The surface this binder covers is a stretch of beta strands and neighbouring loops on a DUF6265 family protein from Sphingomonas, where charged side chains lie among aliphatic and aromatic ones. The binder is a helical minibinder of 94 residues. All structures and outcomes here are computed, and none has been tested experimentally.

Target sequence, possibly one domain of the protein: MIGRGIGYGIALAAGAIMLGGAAPGQEYEQEGTALPGWMAGDWCTAGPADNRTCEHWSRPAGGMMLGASHELRQGSTRSFEYMRIVMENGVPVFSAQLNGRPPTAFKGAADGAGIRFVNEGHDYPQQVRYWREGDELVAEIALKDGTKPNRWRFVRQPR

Starting binder: MKSKVELSLEKILELVESSENPLEKYLKVLEALDELADNNMDDEKFTRSIYYSAIYLYNKIYDFVEEGVDPEKQDEFLESVKEDIEDMIEKVRR

The predicted pose of the binder on its target:
Amino acid sequence: MIGRGIGYGIALAAGAIMLGGAAPGQEYEQEGTALPGWMAGDWCTAGPADNRTCEHWSRPAGGMMLGASHELRQGSTRSFEYMRIVMENGVPVFSAQLNGRPPTAFKGAADGAGIRFVNEGHDYPQQVRYWREGDELVAEIALKDGTKPNRWRFVRQPR
Amino acid sequence: MKSKVELSLEKILELVESSENPLEKYLKVLEALDELADNNMDDEKFTRSIYYSAIYLYNKIYDFVEEGVDPEKQDEFLESVKEDIEDMIEKVRR
Repeated sequence: MIGRGIGYGIALAAGAIMLGGAAPGQEYEQEGTALPGWMAGDWCTAGPADNRTCEHWSRPAGGMMLGASHELRQGSTRSFEYMRIVMENGVPVFSAQLNGRPPTAFKGAADGAGIRFVNEGHDYPQQVRYWREGDELVAEIALKDGTKPNRWRFVRQPR
Repeated sequence: MKSKVELSLEKILELVESSENPLEKYLKVLEALDELADNNMDDEKFTRSIYYSAIYLYNKIYDFVEEGVDPEKQDEFLESVKEDIEDMIEKVRR
């Protein structure tokens, strides 16, 4: 079946007004940044169930959080990501394996009340940010200077 | 020999540069970007280097269309779209 991009774009653009909201404040560097337990849960973008992205994050345990992302397009899987956040020498490290490919790793630091993961050597994205806005989880990817941002706005799902 | 991804991106660039009605053009570009993703998620170079850039471009175009394809912003927007596609082509050629 030829792809129906409109459905895909609507799910991804659920936060078409992605600007605004309580972006994290001035970042400060701090050793021993904790694993972001506030990310734990089951989360989905708005839109119909057959045309949205959902993420799962486990609670912190054993110095690790396990994650998975699953993108549906008109009932079919477009992509999935296996993810983890692992404490390495006091630094949380985010790793993502898009469709099970070798991981790309990003080093984390506190970002106001959220967290920012950076890999300056990657083409795009060079940073991944997560934060909460009320009951929602926001994920953003961008270049390291914050340009070319792309955001997903996730609503917590029942258990 | 050009990869499937490079050929697809070149066709998208040609579509962007066409003189078609802007709304129809951008809707076709959105469809082409969606097909690019659907057809290449098993390509390592695509998933590593291109996919998230293509998603960024898709969402940017989608927002512009949703805002009504503002004629006062069309020249600047079109140039930004061309630059994004040219950047992806350069990454594929590496």

At the start, binder helix 3 lays Y51 and Y52 against the target's L98, while acidic residues on helices 2 and 4 pair with the target's R73, R78 and K148. Each variant is built on the current lead, the best design so far, and compared with it. Substitutions always refer to the binder.

## Variant 1: R48L

R48L gives a better predicted binder and becomes the current lead. The arginine on helix 3 only grazes target H122, whereas leucine nestles against T104, F106 and H122. A compact hydrophobic side chain probably suits this patch better than a long charged one. The preceding binder loop also rearranges: D42, E44 and T47 loosen their hold on target R101, while M41 gains a backbone hydrogen bond to it and reaches F80 and N99.

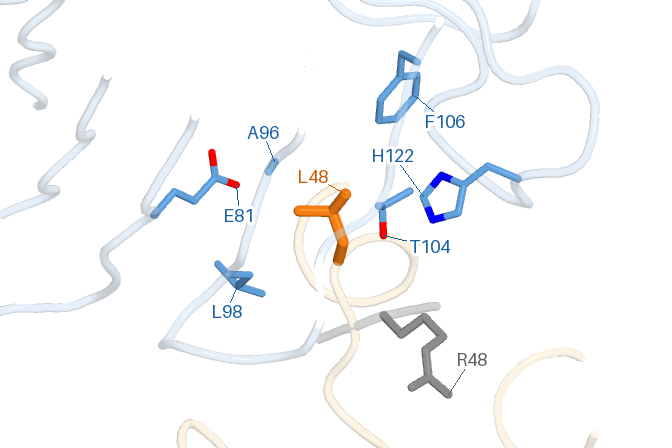
R48L near target L98, T104, F106 and H122, with the old side chain gray, the new one orange and target residues blue. Here and below, any dashes link polar atoms that lie close in one sampled model; the discussion ignores those that don't recur across predictions.

## Variant 2: I55D

I55D is expected to help, and it is carried forward. This helix 3 position trades a nonpolar contact with target W152 for a hydrogen bond to N150. A short polar side chain appears to be worth more here than the lost packing.

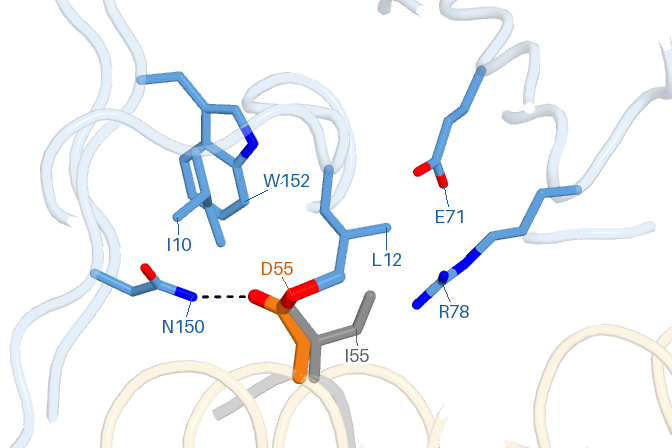
I55D with target E71, R78, N150 and W152.

## Variant 3: D42A+T47N+K91I

With D42A+T47N+K91I the design is a better predicted binder, and all three join the current lead. In the loop, A42 makes a backbone hydrogen bond to target R101 and N47 rests against it, where the old residues hardly reached. On helix 4, I91 touches target D123 as the lysine did. The binder repositions, bringing its M41 to target T77 and its S49 into a hydrogen bond with H122. A closer fit around R101 may explain the gain, but no single substitution can be credited.

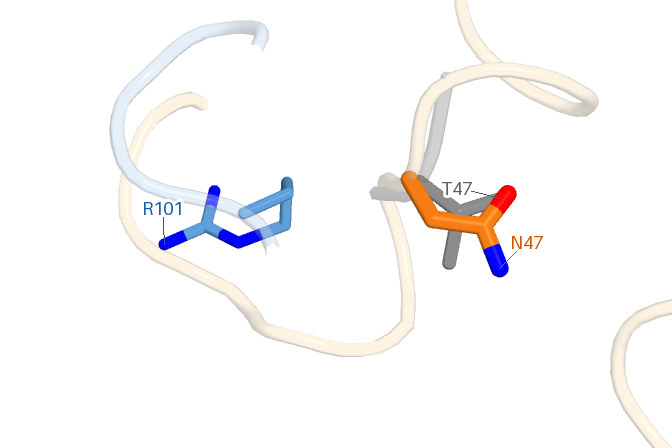
T47N beside target R101.

## Variant 4: D38K

D38K leaves predicted binding about the same, so the current lead stands. The helix 2 aspartate forms a salt bridge with target R78, while lysine finds no lasting partner. The bridge seems dispensable, perhaps because binder M41 now leans against R78.

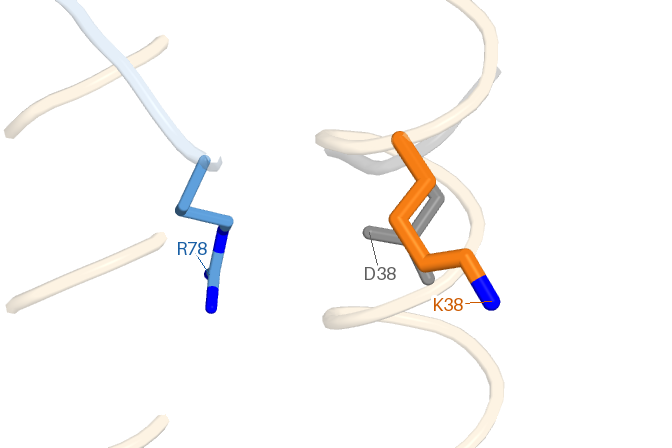
D38K beside target R78.

## Variant 5: D38S+N47K+S49Y

D38S+N47K+S49Y is a much poorer predicted binder and is dropped. S38 loses the bridge to target R78, and K47 puts a positive charge beside target R101. Y49 lies against target Y124 and K148, giving up the serine's hydrogen bonds to H122 and the Y124 backbone. The binder moves, loosening its A37 and M41 contacts and bringing its D55 near the like-charged target E71. Since D38K is tolerated, repulsion at 47 and bulk at 49 are the likelier causes, though neither is tested alone.

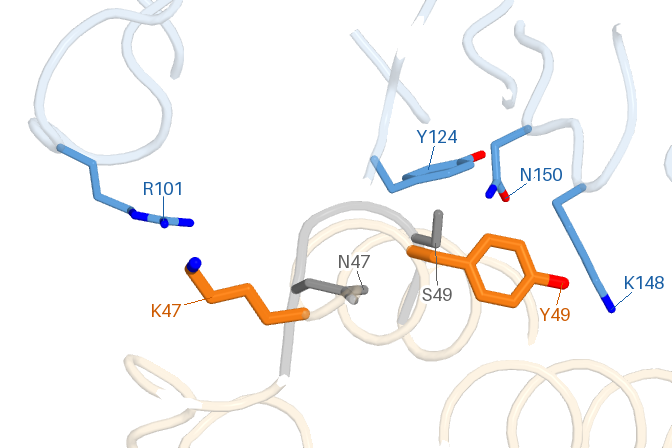
S49Y and N47K near target R101, Y124 and K148, with the old binder laid onto the new pose.

## Variant 6: D43R

D43R is expected to hurt and is not kept. The loop aspartate only brushes target R101. The arginine variant gains a backbone hydrogen bond there, but the binder settles differently: its F46 meets target L98 and R101, while A37 leaves target R78, M41 leaves T77, and Y51 loses its hydrogen bond to E71. The aspartate may help hold the loop in a shape that supports those contacts.

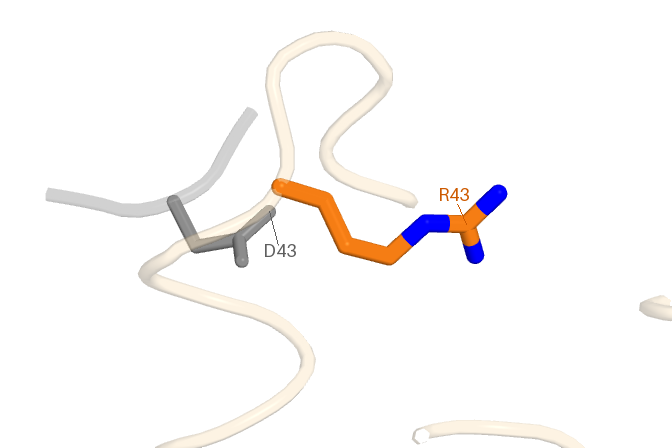
D43R, with no target residue close enough to be drawn.

## Variant 7: Y58W

Predicted binding is essentially unchanged by Y58W, which is set aside. In the current lead, this helix 3 tyrosine has no stable partner. Tryptophan reaches target M1, but touching a chain end, which is often mobile, probably adds little.

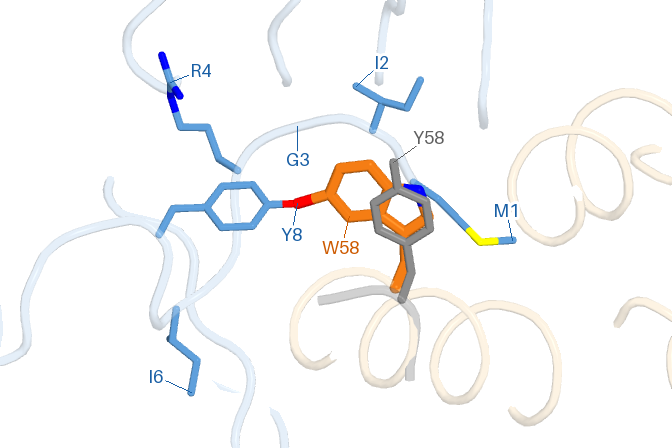
Y58W near target M1, I2, G3 and R4.

## Variant 8: I91N

I91N makes no clear difference to the prediction, and isoleucine stays. Asparagine turns a simple contact with target D123 into a hydrogen bond, while binder S49 loses its bond to H122. The two effects may cancel, or position 91 may matter little.

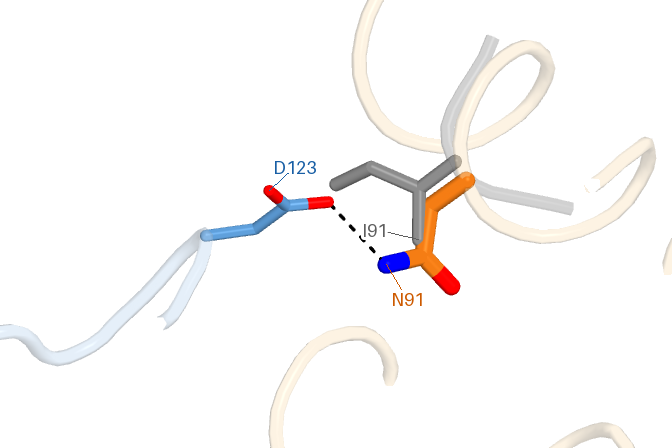
I91N beside target D123.

## Variant 9: E44R

E44R is predicted to be neutral and is not adopted. Both side chains only skim target R101, which probably explains why the charge can be reversed. Binder M41 loses contact with target T77 and binder D63 loses a salt bridge to R4, at no evident cost.

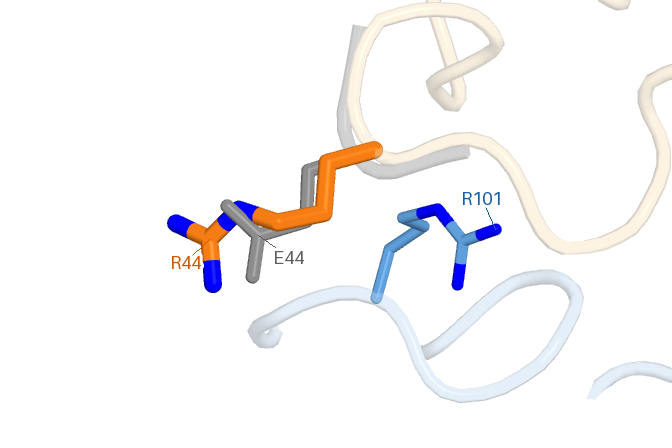
E44R beside target R101.

## Variant 10: D43S+D55V+V69L

The combination D43S+D55V+V69L is a poorer predicted binder and is discarded. Valine cannot form the aspartate's hydrogen bond to target N150, and it also loses contact with Y8. Position 69 stays clear of the target. S43 gains a backbone hydrogen bond to target R101, and the binder moves much as it does with D43R, with the same losses at target R78, T77 and E71. That echo suggests removing D43 matters whatever replaces it, although D55V may share the blame.

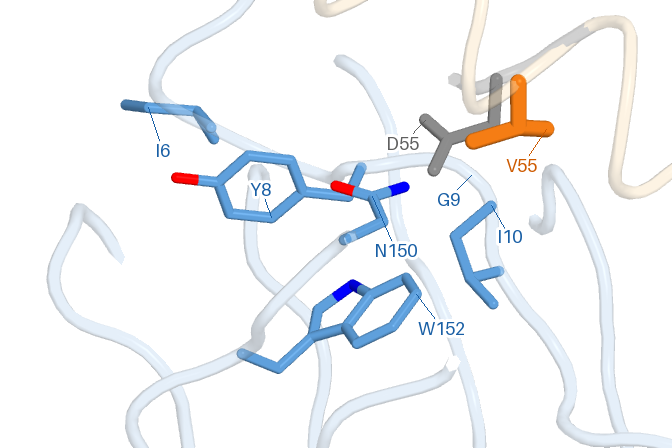
D55V with target Y8, I10, N150 and W152.

## Variant 11: D55W

On its own, D55W is expected to hurt, so the aspartate remains. Tryptophan lies against target W152, as the original isoleucine did, but gives up the Y8 contact and the N150 hydrogen bond. Binder M41 also leaves target T77. Every result at position 55 fits a preference for a small hydrogen-bonding group over hydrophobic bulk.

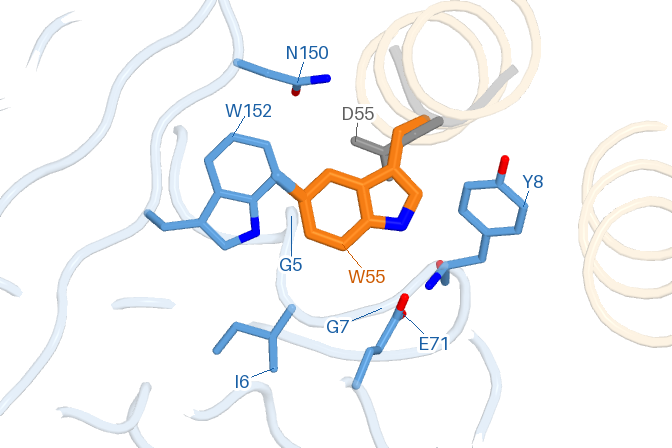
D55W with target Y8, E71, N150 and W152.

## Variant 12: Y62F

Y62F is about level with the current lead in predicted binding and is not retained. Either ring on helix 3 covers target I2, G3 and R4. The hydrogen bond to the I2 backbone disappears with the hydroxyl, as does the contact between binder M41 and target T77, and neither seems essential.

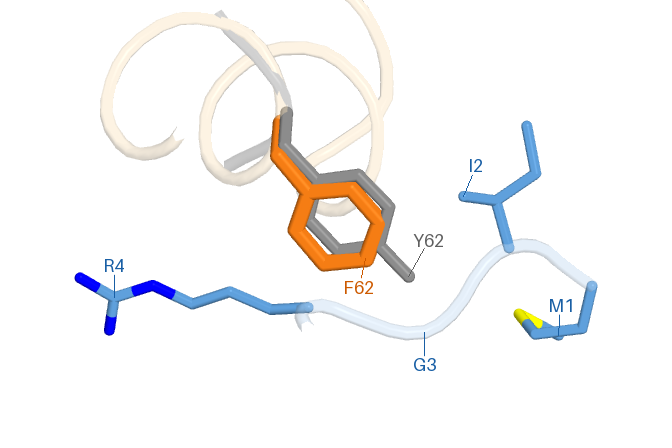
Y62F against target I2, G3 and R4.

## Variant 13: A42Y+E44K+Y56F

A42Y+E44K+Y56F brings no real change in predicted binding, and the current lead holds. Y42 keeps the backbone hydrogen bond to target R101, which needs no particular side chain, and adds contact with F80. K44 remains at the fringe of R101. F56 preserves the tyrosine's contacts with target Y124 and K148 and adds P149. The extra contacts bring no net gain, though offsetting effects cannot be excluded.

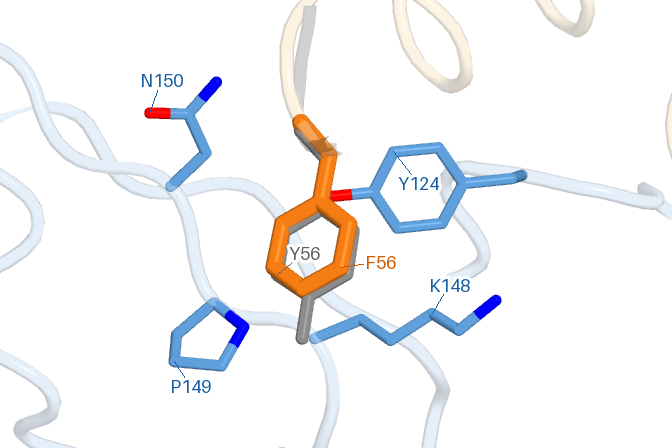
Y56F with target Y124, K148 and P149.

## Variant 14: D34Q+Y51L+Y52R

D34Q+Y51L+Y52R is expected to hurt severely and is rejected. The variant cannot be placed reliably on the target, so only the old contacts can be described. Binder D34 bridges to target R73 and R78. Binder Y51 sits against Y8, S79 and L98 and hydrogen bonds to E71 and S79. Binder Y52 fits among Y124, P125, I141 and W152 and bonds to E81 and the A11 backbone. Neither leucine nor arginine reproduces a ring tipped with a hydroxyl, so the variant plausibly dismantles the core of the interface, though each substitution's share is unknown.

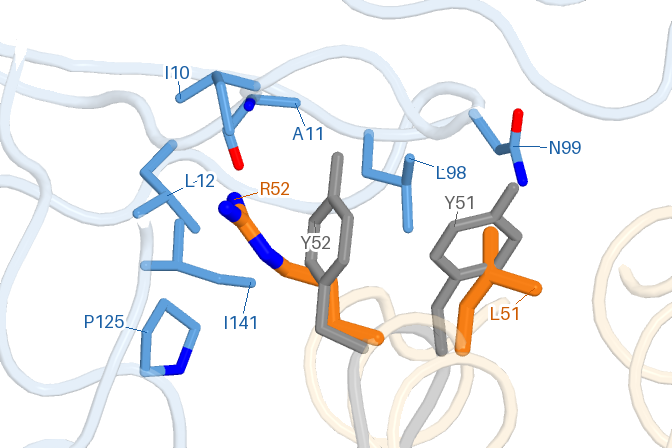
Y52R and Y51L near target A11, L98, P125 and I141, with the variant laid onto the earlier design's pose.

## Variant 15: D84E

With D84E, predicted binding stays much the same, and the substitution is left out. Either acid on helix 4 forms a salt bridge with target K148, whose flexible side chain can presumably accommodate the extra length. The bridge from binder D63 to target R4 again lapses without apparent penalty.

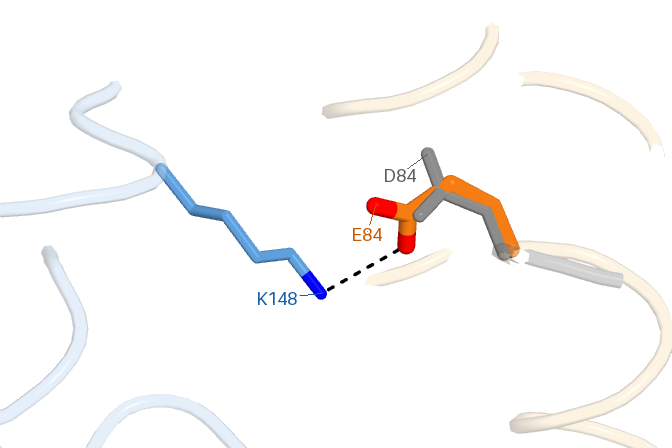
D84E beside target K148.

## Variant 16: D38L+Y58I+R94Y

D38L+Y58I+R94Y yields a poorer predicted binder and is not carried forward. L38 touches target R78 without a salt bridge, I58 scarcely reaches that residue, and Y94 loses the arginine's bridge to target D123. R78 picks up binder M41, Y51 and D55, but this does not compensate. Positions 38 and 58 tolerate other changes, which makes R94Y a suspect, although it is never isolated.

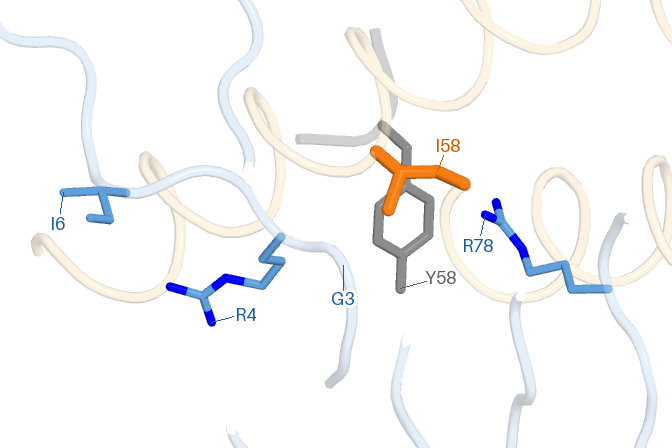
Y58I with target G3, R4, I6 and R78.

## The final design

The best design is variant 3, carrying D42A+T47N+R48L+I55D+K91I. It is a far better predicted binder than the start, and its interface is modelled with confidence.

Final binder: MKSKVELSLEKILELVESSENPLEKYLKVLEALDELADNNMADEKFNLSIYYSADYLYNKIYDFVEEGVDPEKQDEFLESVKEDIEDMIEIVRR

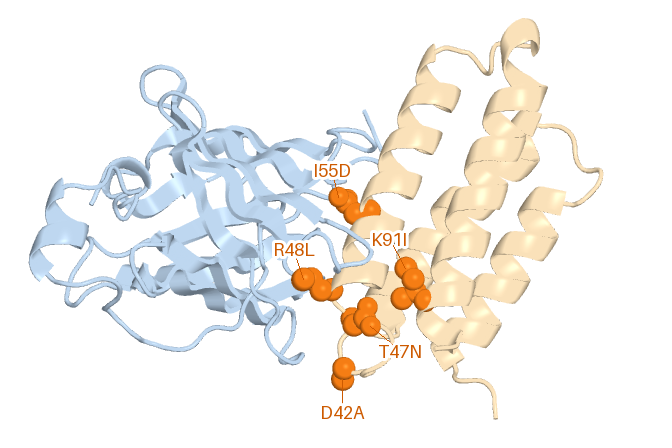
The whole final complex, with the target pale blue, the binder pale orange and side chains that differ from the start as orange spheres.

## What the target wants

The predictions favor an interface centred on binder helix 3. The clearest evidence is for a compact hydrophobe at 48, among target L12, L98, T104 and H122, and a short hydrogen-bonding residue such as aspartate at 55, facing N150. Tyrosines at 51 and 52 combine packing with hydrogen bonds to target E71 and E81, and an acid at 34 pairs with R73 and R78. These three are best kept, although they are only tested together.

Around that core, the predictions favor keeping D43 in the binder loop by target R101 and, more tentatively, a neutral residue at 47, a small polar one at 49 and arginine at 94 opposite target D123. Binder positions 38, 44, 58, 62, 84 and 91 each accept the single substitution tried there, without gain. Avoid hydrophobic bulk at 55, a long charged side chain at 48, and combining a positive charge at 47 with a large ring at 49. Extra contacts at the rim are not expected to help much, especially if they pull the central tyrosines away from their partners.